Fitting a nanobody to the helical face of an Hpt domain

The Hpt domain-containing protein from Polaromonas presents a helical surface where leucine, methionine and aromatic side chains lie among arginines and glutamates. A binder must cover the oily groups without burying the charges unpaired. All structures and binding effects described here are computed, and none is measured.

Target sequence: MSRSRLELLQFMEAQRADYRRTLPEKMTQIEALWHDAQQAGEAPDKLGALERLAHSLHGTAGTYGFRDLSHAGHALELAVRALMDAGAAPTGAQQLQITQAINAVRLSLPSQSPLTLP

Starting nanobody: EVQLVESGGGLVRAGGSLRLSCAASLRQFDFDSLFGGWFRQDPGKEREFVAAILIKNSGTSYPDSVKGRFTISKDNARNAVYLQMNNLKPEDTAVYYCAVLEIDNGNIIEATYWGQGTQVTVSS

The predicted pose of the binder on its target:
Amino acid sequence: MSRSRLELLQFMEAQRADYRRTLPEKMTQIEALWHDAQQAGEAPDKLGALERLAHSLHGTAGTYGFRDLSHAGHALELAVRALMDAGAAPTGAQQLQITQAINAVRLSLPSQSPLTLP
Amino acid sequence: EVQLVESGGGLVRAGGSLRLSCAASLRQFDFDSLFGGWFRQDPGKEREFVAAILIKNSGTSYPDSVKGRFTISKDNARNAVYLQMNNLKPEDTAVYYCAVLEIDNGNIIEATYWGQGTQVTVSS
């Protein structure tokens, strides 16, 4: 590996490490947005925010090689978008689909333990 | 798919400047999610990393050979990445390529999409 290619790898890994540290907070935001979206009068704004966060998660996690997380973000994005397009209160099946997608995101988070971090 | 179109190459005297542009046509990508980069290649040699930018936060990286002389930048409105090259030297003569980068699971950086290249020639 050339010196310049090693420097690029180190730069990208540093950005990946920084992104990884933001993920617990993003998970908390996802859970809060879904909770709030189920409250009277708040659903359209909170669903929009949730969709945008899921979309960003899909793209950014993919760029950094967190493939399971990227796929889970995409599934959440699609589930939220389908509910938004329906324009009605979620059915029980739609609630389950979104809850399952959120659980998939949670299970796909990389570990924050010292043994898995530089 | 991503299409990358480079421009701005040419002939310049040593000590001069050039600005390279890379316009991205994106179909399934969000520009803010991209890792942009510039590489260069002499005939018969491997492509050499020149500059990288993380679009989301404007974080940048350069090898020592160009640090302080080259600046990578972005324009979100135009989906474009630029390379400002100052104080050019004959050693900077190469074909310059724009690229979109991803990290693979093996921690090996692979340029997933490349432009066609633009020639930069620096005369003595």

Numbering runs sequentially along each chain, without an antibody scheme. Substitutions are always in the binder, and each candidate is built on and compared with the incumbent, the best design so far.

The first candidate combines D30T, S33Y and I109V. In CDR1, D30 grazes target H55, while S33 rests on target G59 and hydrogen-bonds to target T63 through backbone. In CDR3, I109 covers target L8, L9 and M12 and has a backbone hydrogen bond with target R5. Predicted binding deteriorates. No reliable pose emerges, so crowding by tyrosine and lost packing from valine are only possibilities.

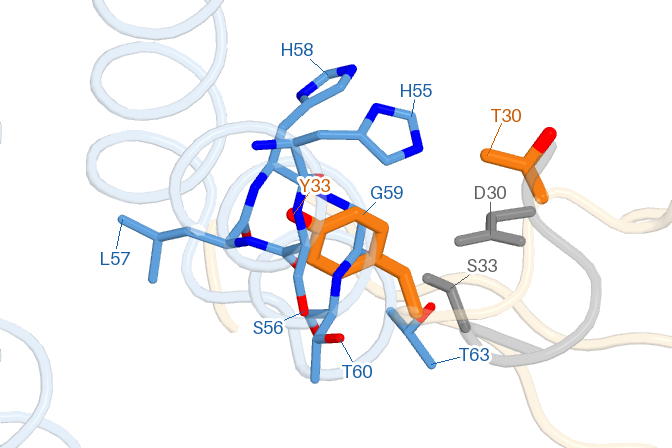
S33Y and D30T overlaid on the incumbent's pose near target H55, G59 and T63, with old side chains gray, new ones orange and target residues blue. In every panel, a dashed line is a polar contact in that particular model; the discussion ignores those that don't recur across predictions.

Next come N57S and T60A in CDR2, where N57 hydrogen-bonds to target Q15 and T60 brushes target F11. Relative to the incumbent, the pair is predicted to disfavor complex formation. The binder's placement is uncertain, but serine may be too short to reach the glutamine.

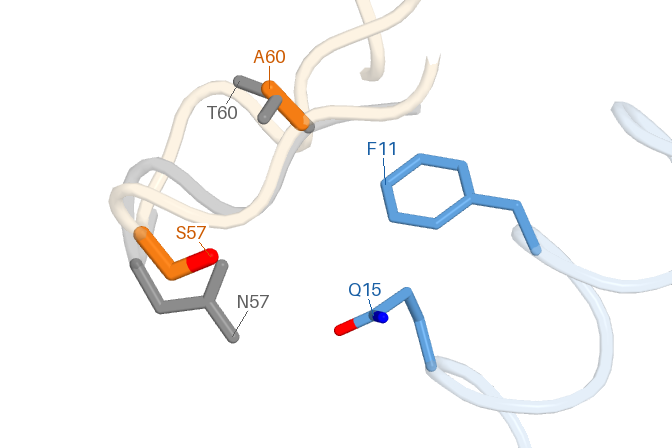
N57S and T60A overlaid on the incumbent's pose beside target F11 and Q15.

S33R and L101V alter the serine over target G59 and a CDR3 leucine lying against target L8 and M12. This candidate is expected to fall short of the incumbent in binding. It has no dependable pose, though a shorter side chain at 101 could leave that nonpolar patch poorly covered.

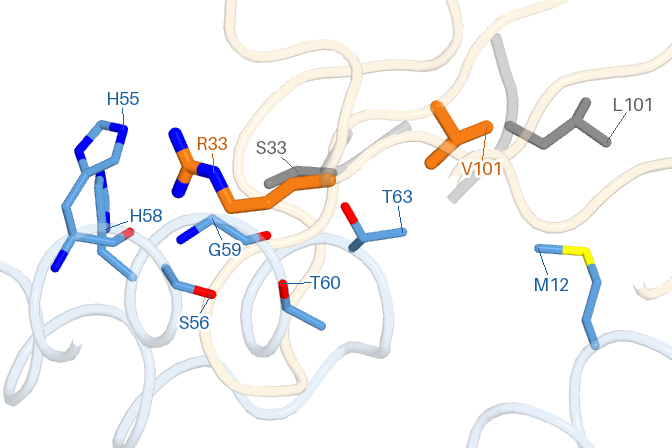
L101V and S33R overlaid on the incumbent's pose near target M12, G59 and T63.

F35G and I103P replace two broadly connected residues. F35 in CDR1 touches target F11, M12, Q15, T63 and Y64. I103 in CDR3 touches target M12, R16 and Y64, and shares a backbone hydrogen bond with target T63. The substitutions weaken predicted binding, and no convincing complex forms. Either could be responsible, since glycine removes the ring and proline cannot donate a backbone hydrogen bond.

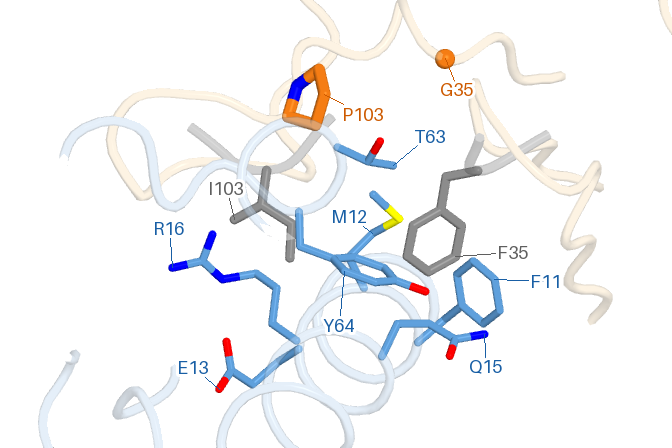
I103P and F35G among target F11, M12, Q15, R16, T63 and Y64.

N105R changes a CDR3 asparagine that only skims target R67. Modelled binding remains comparable, and the incumbent stays. The new arginine sits near the like charge of target R67, perhaps tolerated because both can turn toward water.

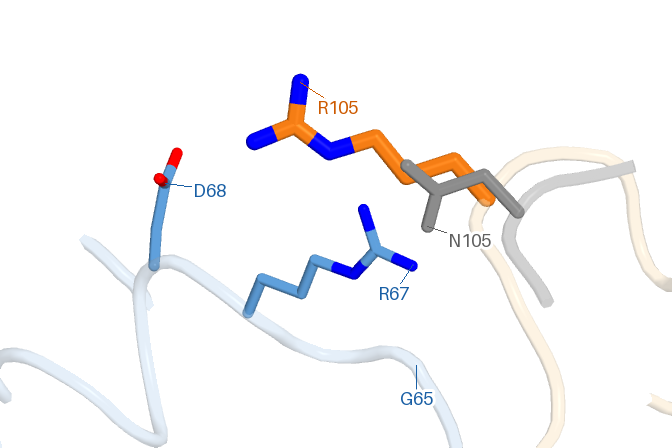
N105R near target G65, R67 and D68.

A52T, I103V and I109T alter the CDR2 alanine against target F11 and both isoleucines on target M12. In the model, they seem to disfavor complex formation. With no trustworthy pose, one can only suggest that smaller or more polar CDR3 side chains cover the methionine less well.

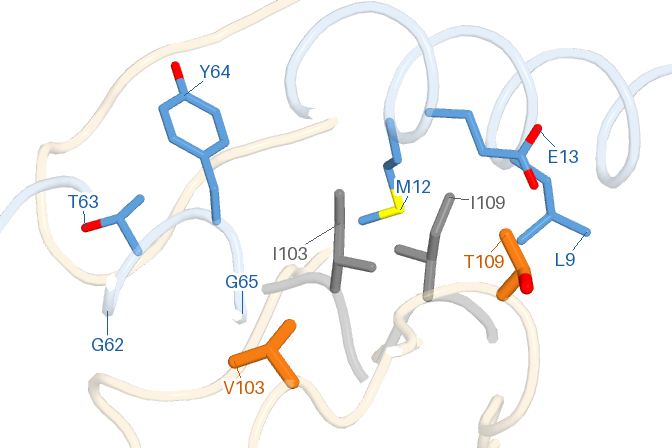
I103V and I109T near target L9, M12, T63 and Y64.

I108S changes a CDR3 residue with no lasting target contact. The variant is expected to bind about as well as the incumbent and is not kept. Serine also stays clear of the target. Binder L54 loses target Y64 and binder D104 loses its salt bridge to target R67, suggesting that neither contact is essential.

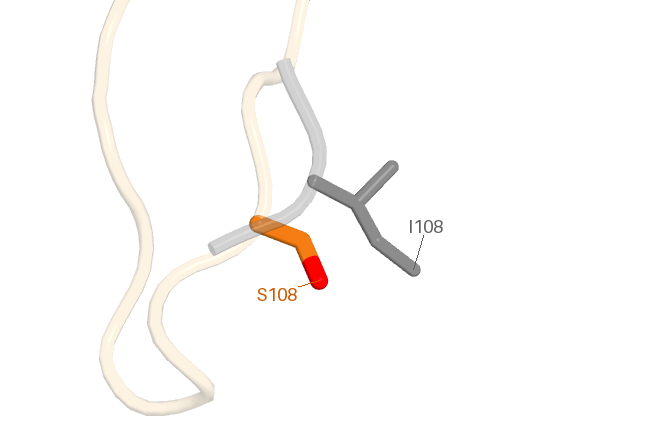
I108S, with no target residue close enough to draw.

G59W and I103Y put large rings in place of a CDR2 glycine that grazes target F11 and the isoleucine by target M12 and Y64. Together they weaken computed binding. The pose is unresolved, and either ring might be too bulky.

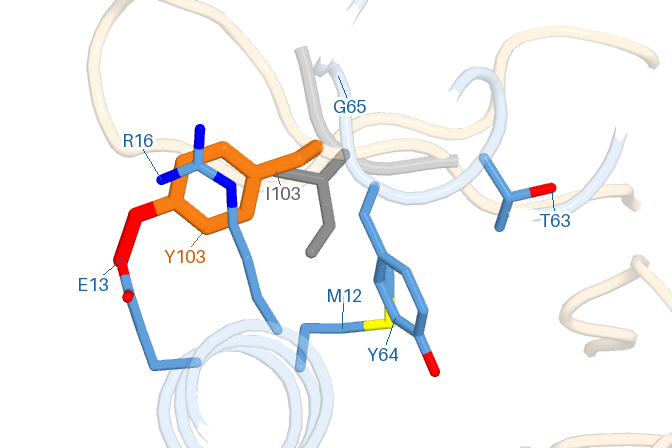
I103Y near target M12, R16, T63 and Y64.

F35L, D104L and N107H replace the central phenylalanine, the aspartate paired with target R67 and a CDR3 asparagine against target E13. Predicted binding declines. No clear pose is available to apportion the loss.

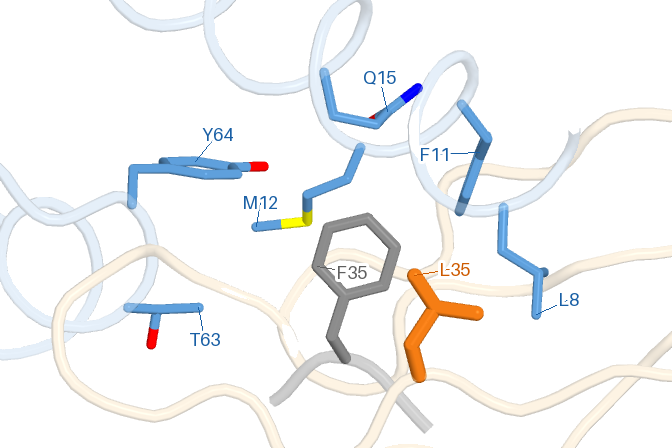
F35L among target L8, F11, M12, Q15, T63 and Y64.

S33R and F35L revisit the CDR1 residues that flank target T63. The pair is computed to disfavor complex formation, again without a settled pose. Both substitutions have now appeared in separate losing combinations, so neither is isolated, but leucine plausibly cannot match the ring's broad coverage.

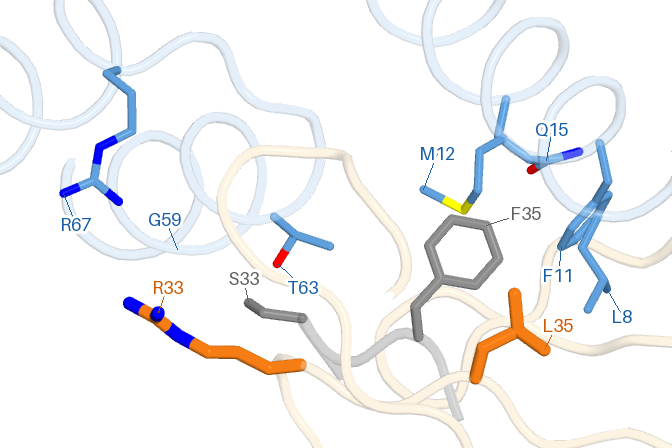
F35L and S33R near target F11, M12, G59 and T63.

I103F and N107G change the isoleucine on target M12, R16 and Y64 and the asparagine on target E13. This candidate is expected to surpass the incumbent in binding, and it takes over. F103 keeps the isoleucine's contacts and reaches target E13, which G107 now only brushes. Binder L54 and D104 lose their contacts with target Y64 and R67, respectively. The ring may fill the space better, or glycine may let the loop settle around it.

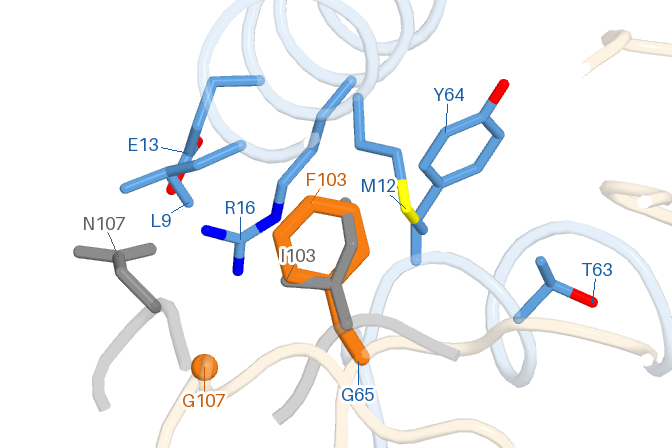
I103F and N107G near target M12, E13, R16 and Y64.

G59A adds a methyl group to the binder glycine at the edge of target F11. It improves predicted binding and is carried forward. A59 now packs against that ring, framework F49 gains contact with target E7, and framework D64 is no longer near that glutamate's like charge. The methyl probably fills a small gap that may not have suited the earlier tryptophan.

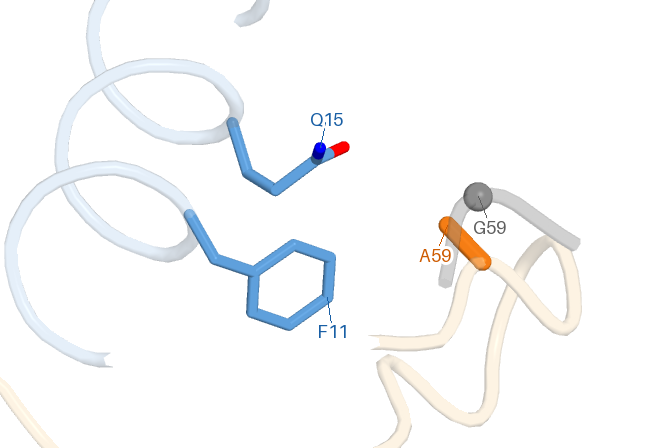
G59A beside target F11 and Q15.

K56L replaces a CDR2 lysine that lightly touches target S56 and T60. Modelled binding deteriorates. The leucine finds no stable partner, so in this setting it may expose an oily group without gaining any packing.

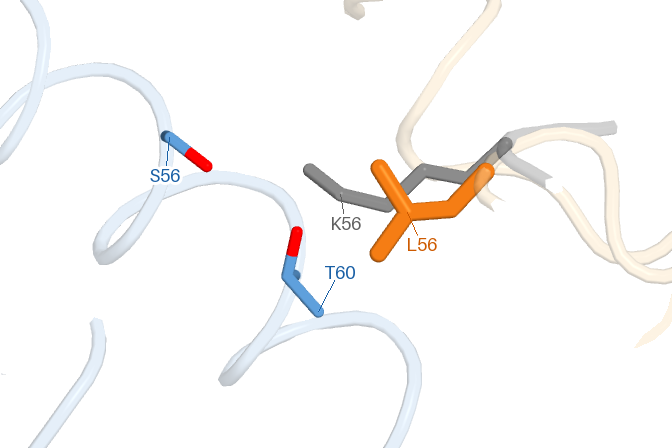
K56L near target S56 and T60.

L101K, F103L and G107N alter the leucine on target L8 and M12, the ring by target R16 and Y64, and the glycine skimming target E13 and R16. They are predicted to strongly disfavor complex formation. No credible pose remains. Putting a charge on the nonpolar patch is a likely cost, confounded with the loss of both retained CDR3 changes.

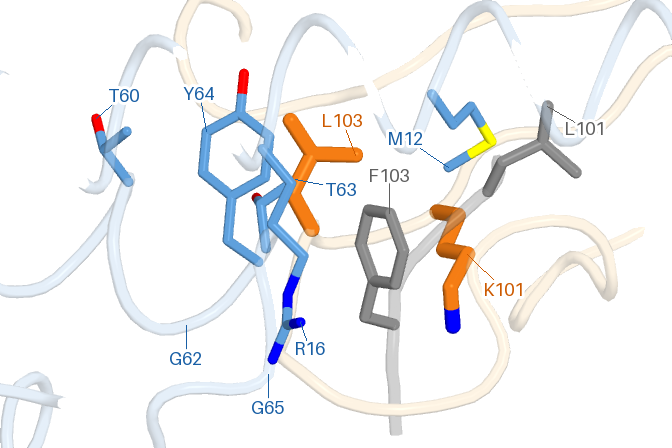
F103L and L101K overlaid on the incumbent's pose near target M12, R16 and Y64.

S33L, G36L and K56L change the serine over target G59, a CDR1 glycine with no regular target contact, and the lysine near target S56 and T60. The variant is expected to outdo the incumbent in binding, and it replaces it. L33 preserves the serine's contacts and L36 stays off the target, but L56 now lies against target T60, T63 and Y64. Binder L54 regains target Y64, while F103 leaves target E13 and trades its backbone hydrogen bond with target T63 for one with target R67. Since K56L alone is unfavorable, the CDR1 changes may reposition the loops so that this leucine can pack.

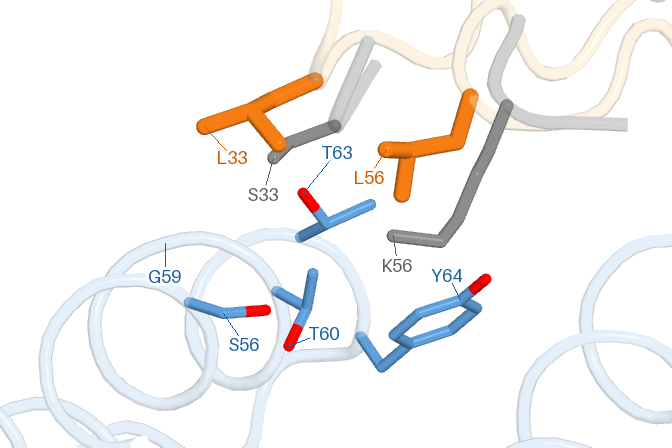
S33L and K56L near target S56, G59, T60, T63 and Y64.

L33D and D104P replace the leucine on target G59 and an aspartate now only grazing target G65 and R67. They greatly weaken predicted binding. D33 keeps the backbone hydrogen bond to target T63 but loses the packing. P104 meets target M12 and R16, yet binder F35 loses target Q15, T63 and Y64, and binder D64 again approaches target E7. A shift of the whole interface probably outweighs the added contacts.

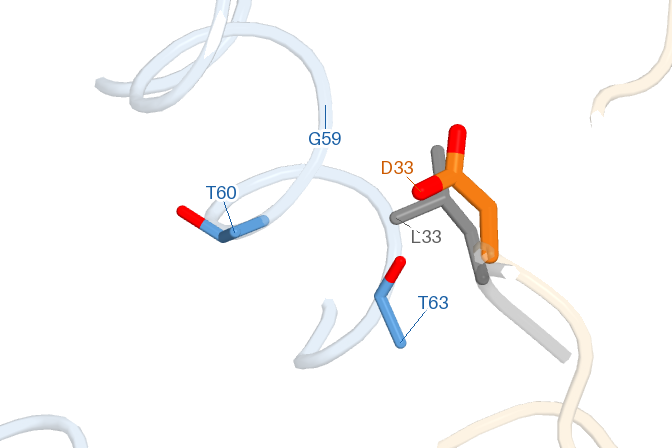
L33D near target G59, T60 and T63.

The best design carries S33L, G36L, K56L, G59A, I103F and N107G. It is predicted to bind far better than the start, with a confidently modelled interface.

Final sequence: EVQLVESGGGLVRAGGSLRLSCAASLRQFDFDLLFLGWFRQDPGKEREFVAAILILNSATSYPDSVKGRFTISKDNARNAVYLQMNNLKPEDTAVYYCAVLEFDNGGIIEATYWGQGTQVTVSS

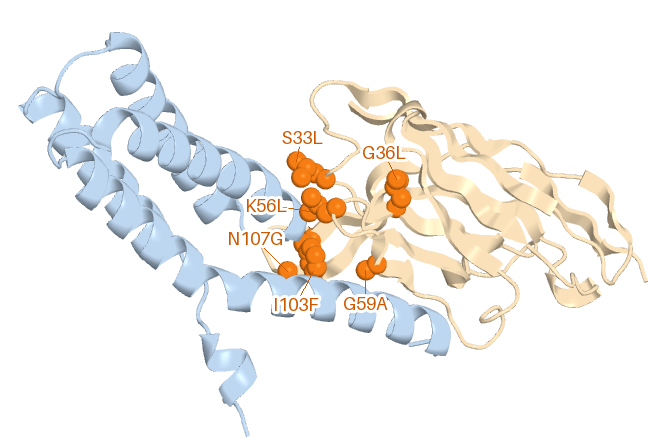
The final complex, with the target pale blue, the binder pale orange and side chains that differ from the start as orange spheres.

The predictions favor nonpolar cover for target L8, L9, F11, M12 and Y64. Binder F35 and F103 supply aromatic rings, L101 and I109 supply large aliphatic groups, and framework F39 and F49 cover target L8. Small residues, binder A52 and A59, suit target F11. Leucine at binder 56 suits target T60, T63 and Y64, but is favored only alongside L33 and L36. Binder N57, S61 and N105 provide polar partners for target Q15, E7 and R67, respectively, while the starting salt bridge appears dispensable.

The predictions argue against shrinking the side chains at binder 35, 101, 103 and 109, placing charge at 33 or 101, or introducing proline at 103 or 104. These cautions come from combined substitutions, so each is tentative on its own.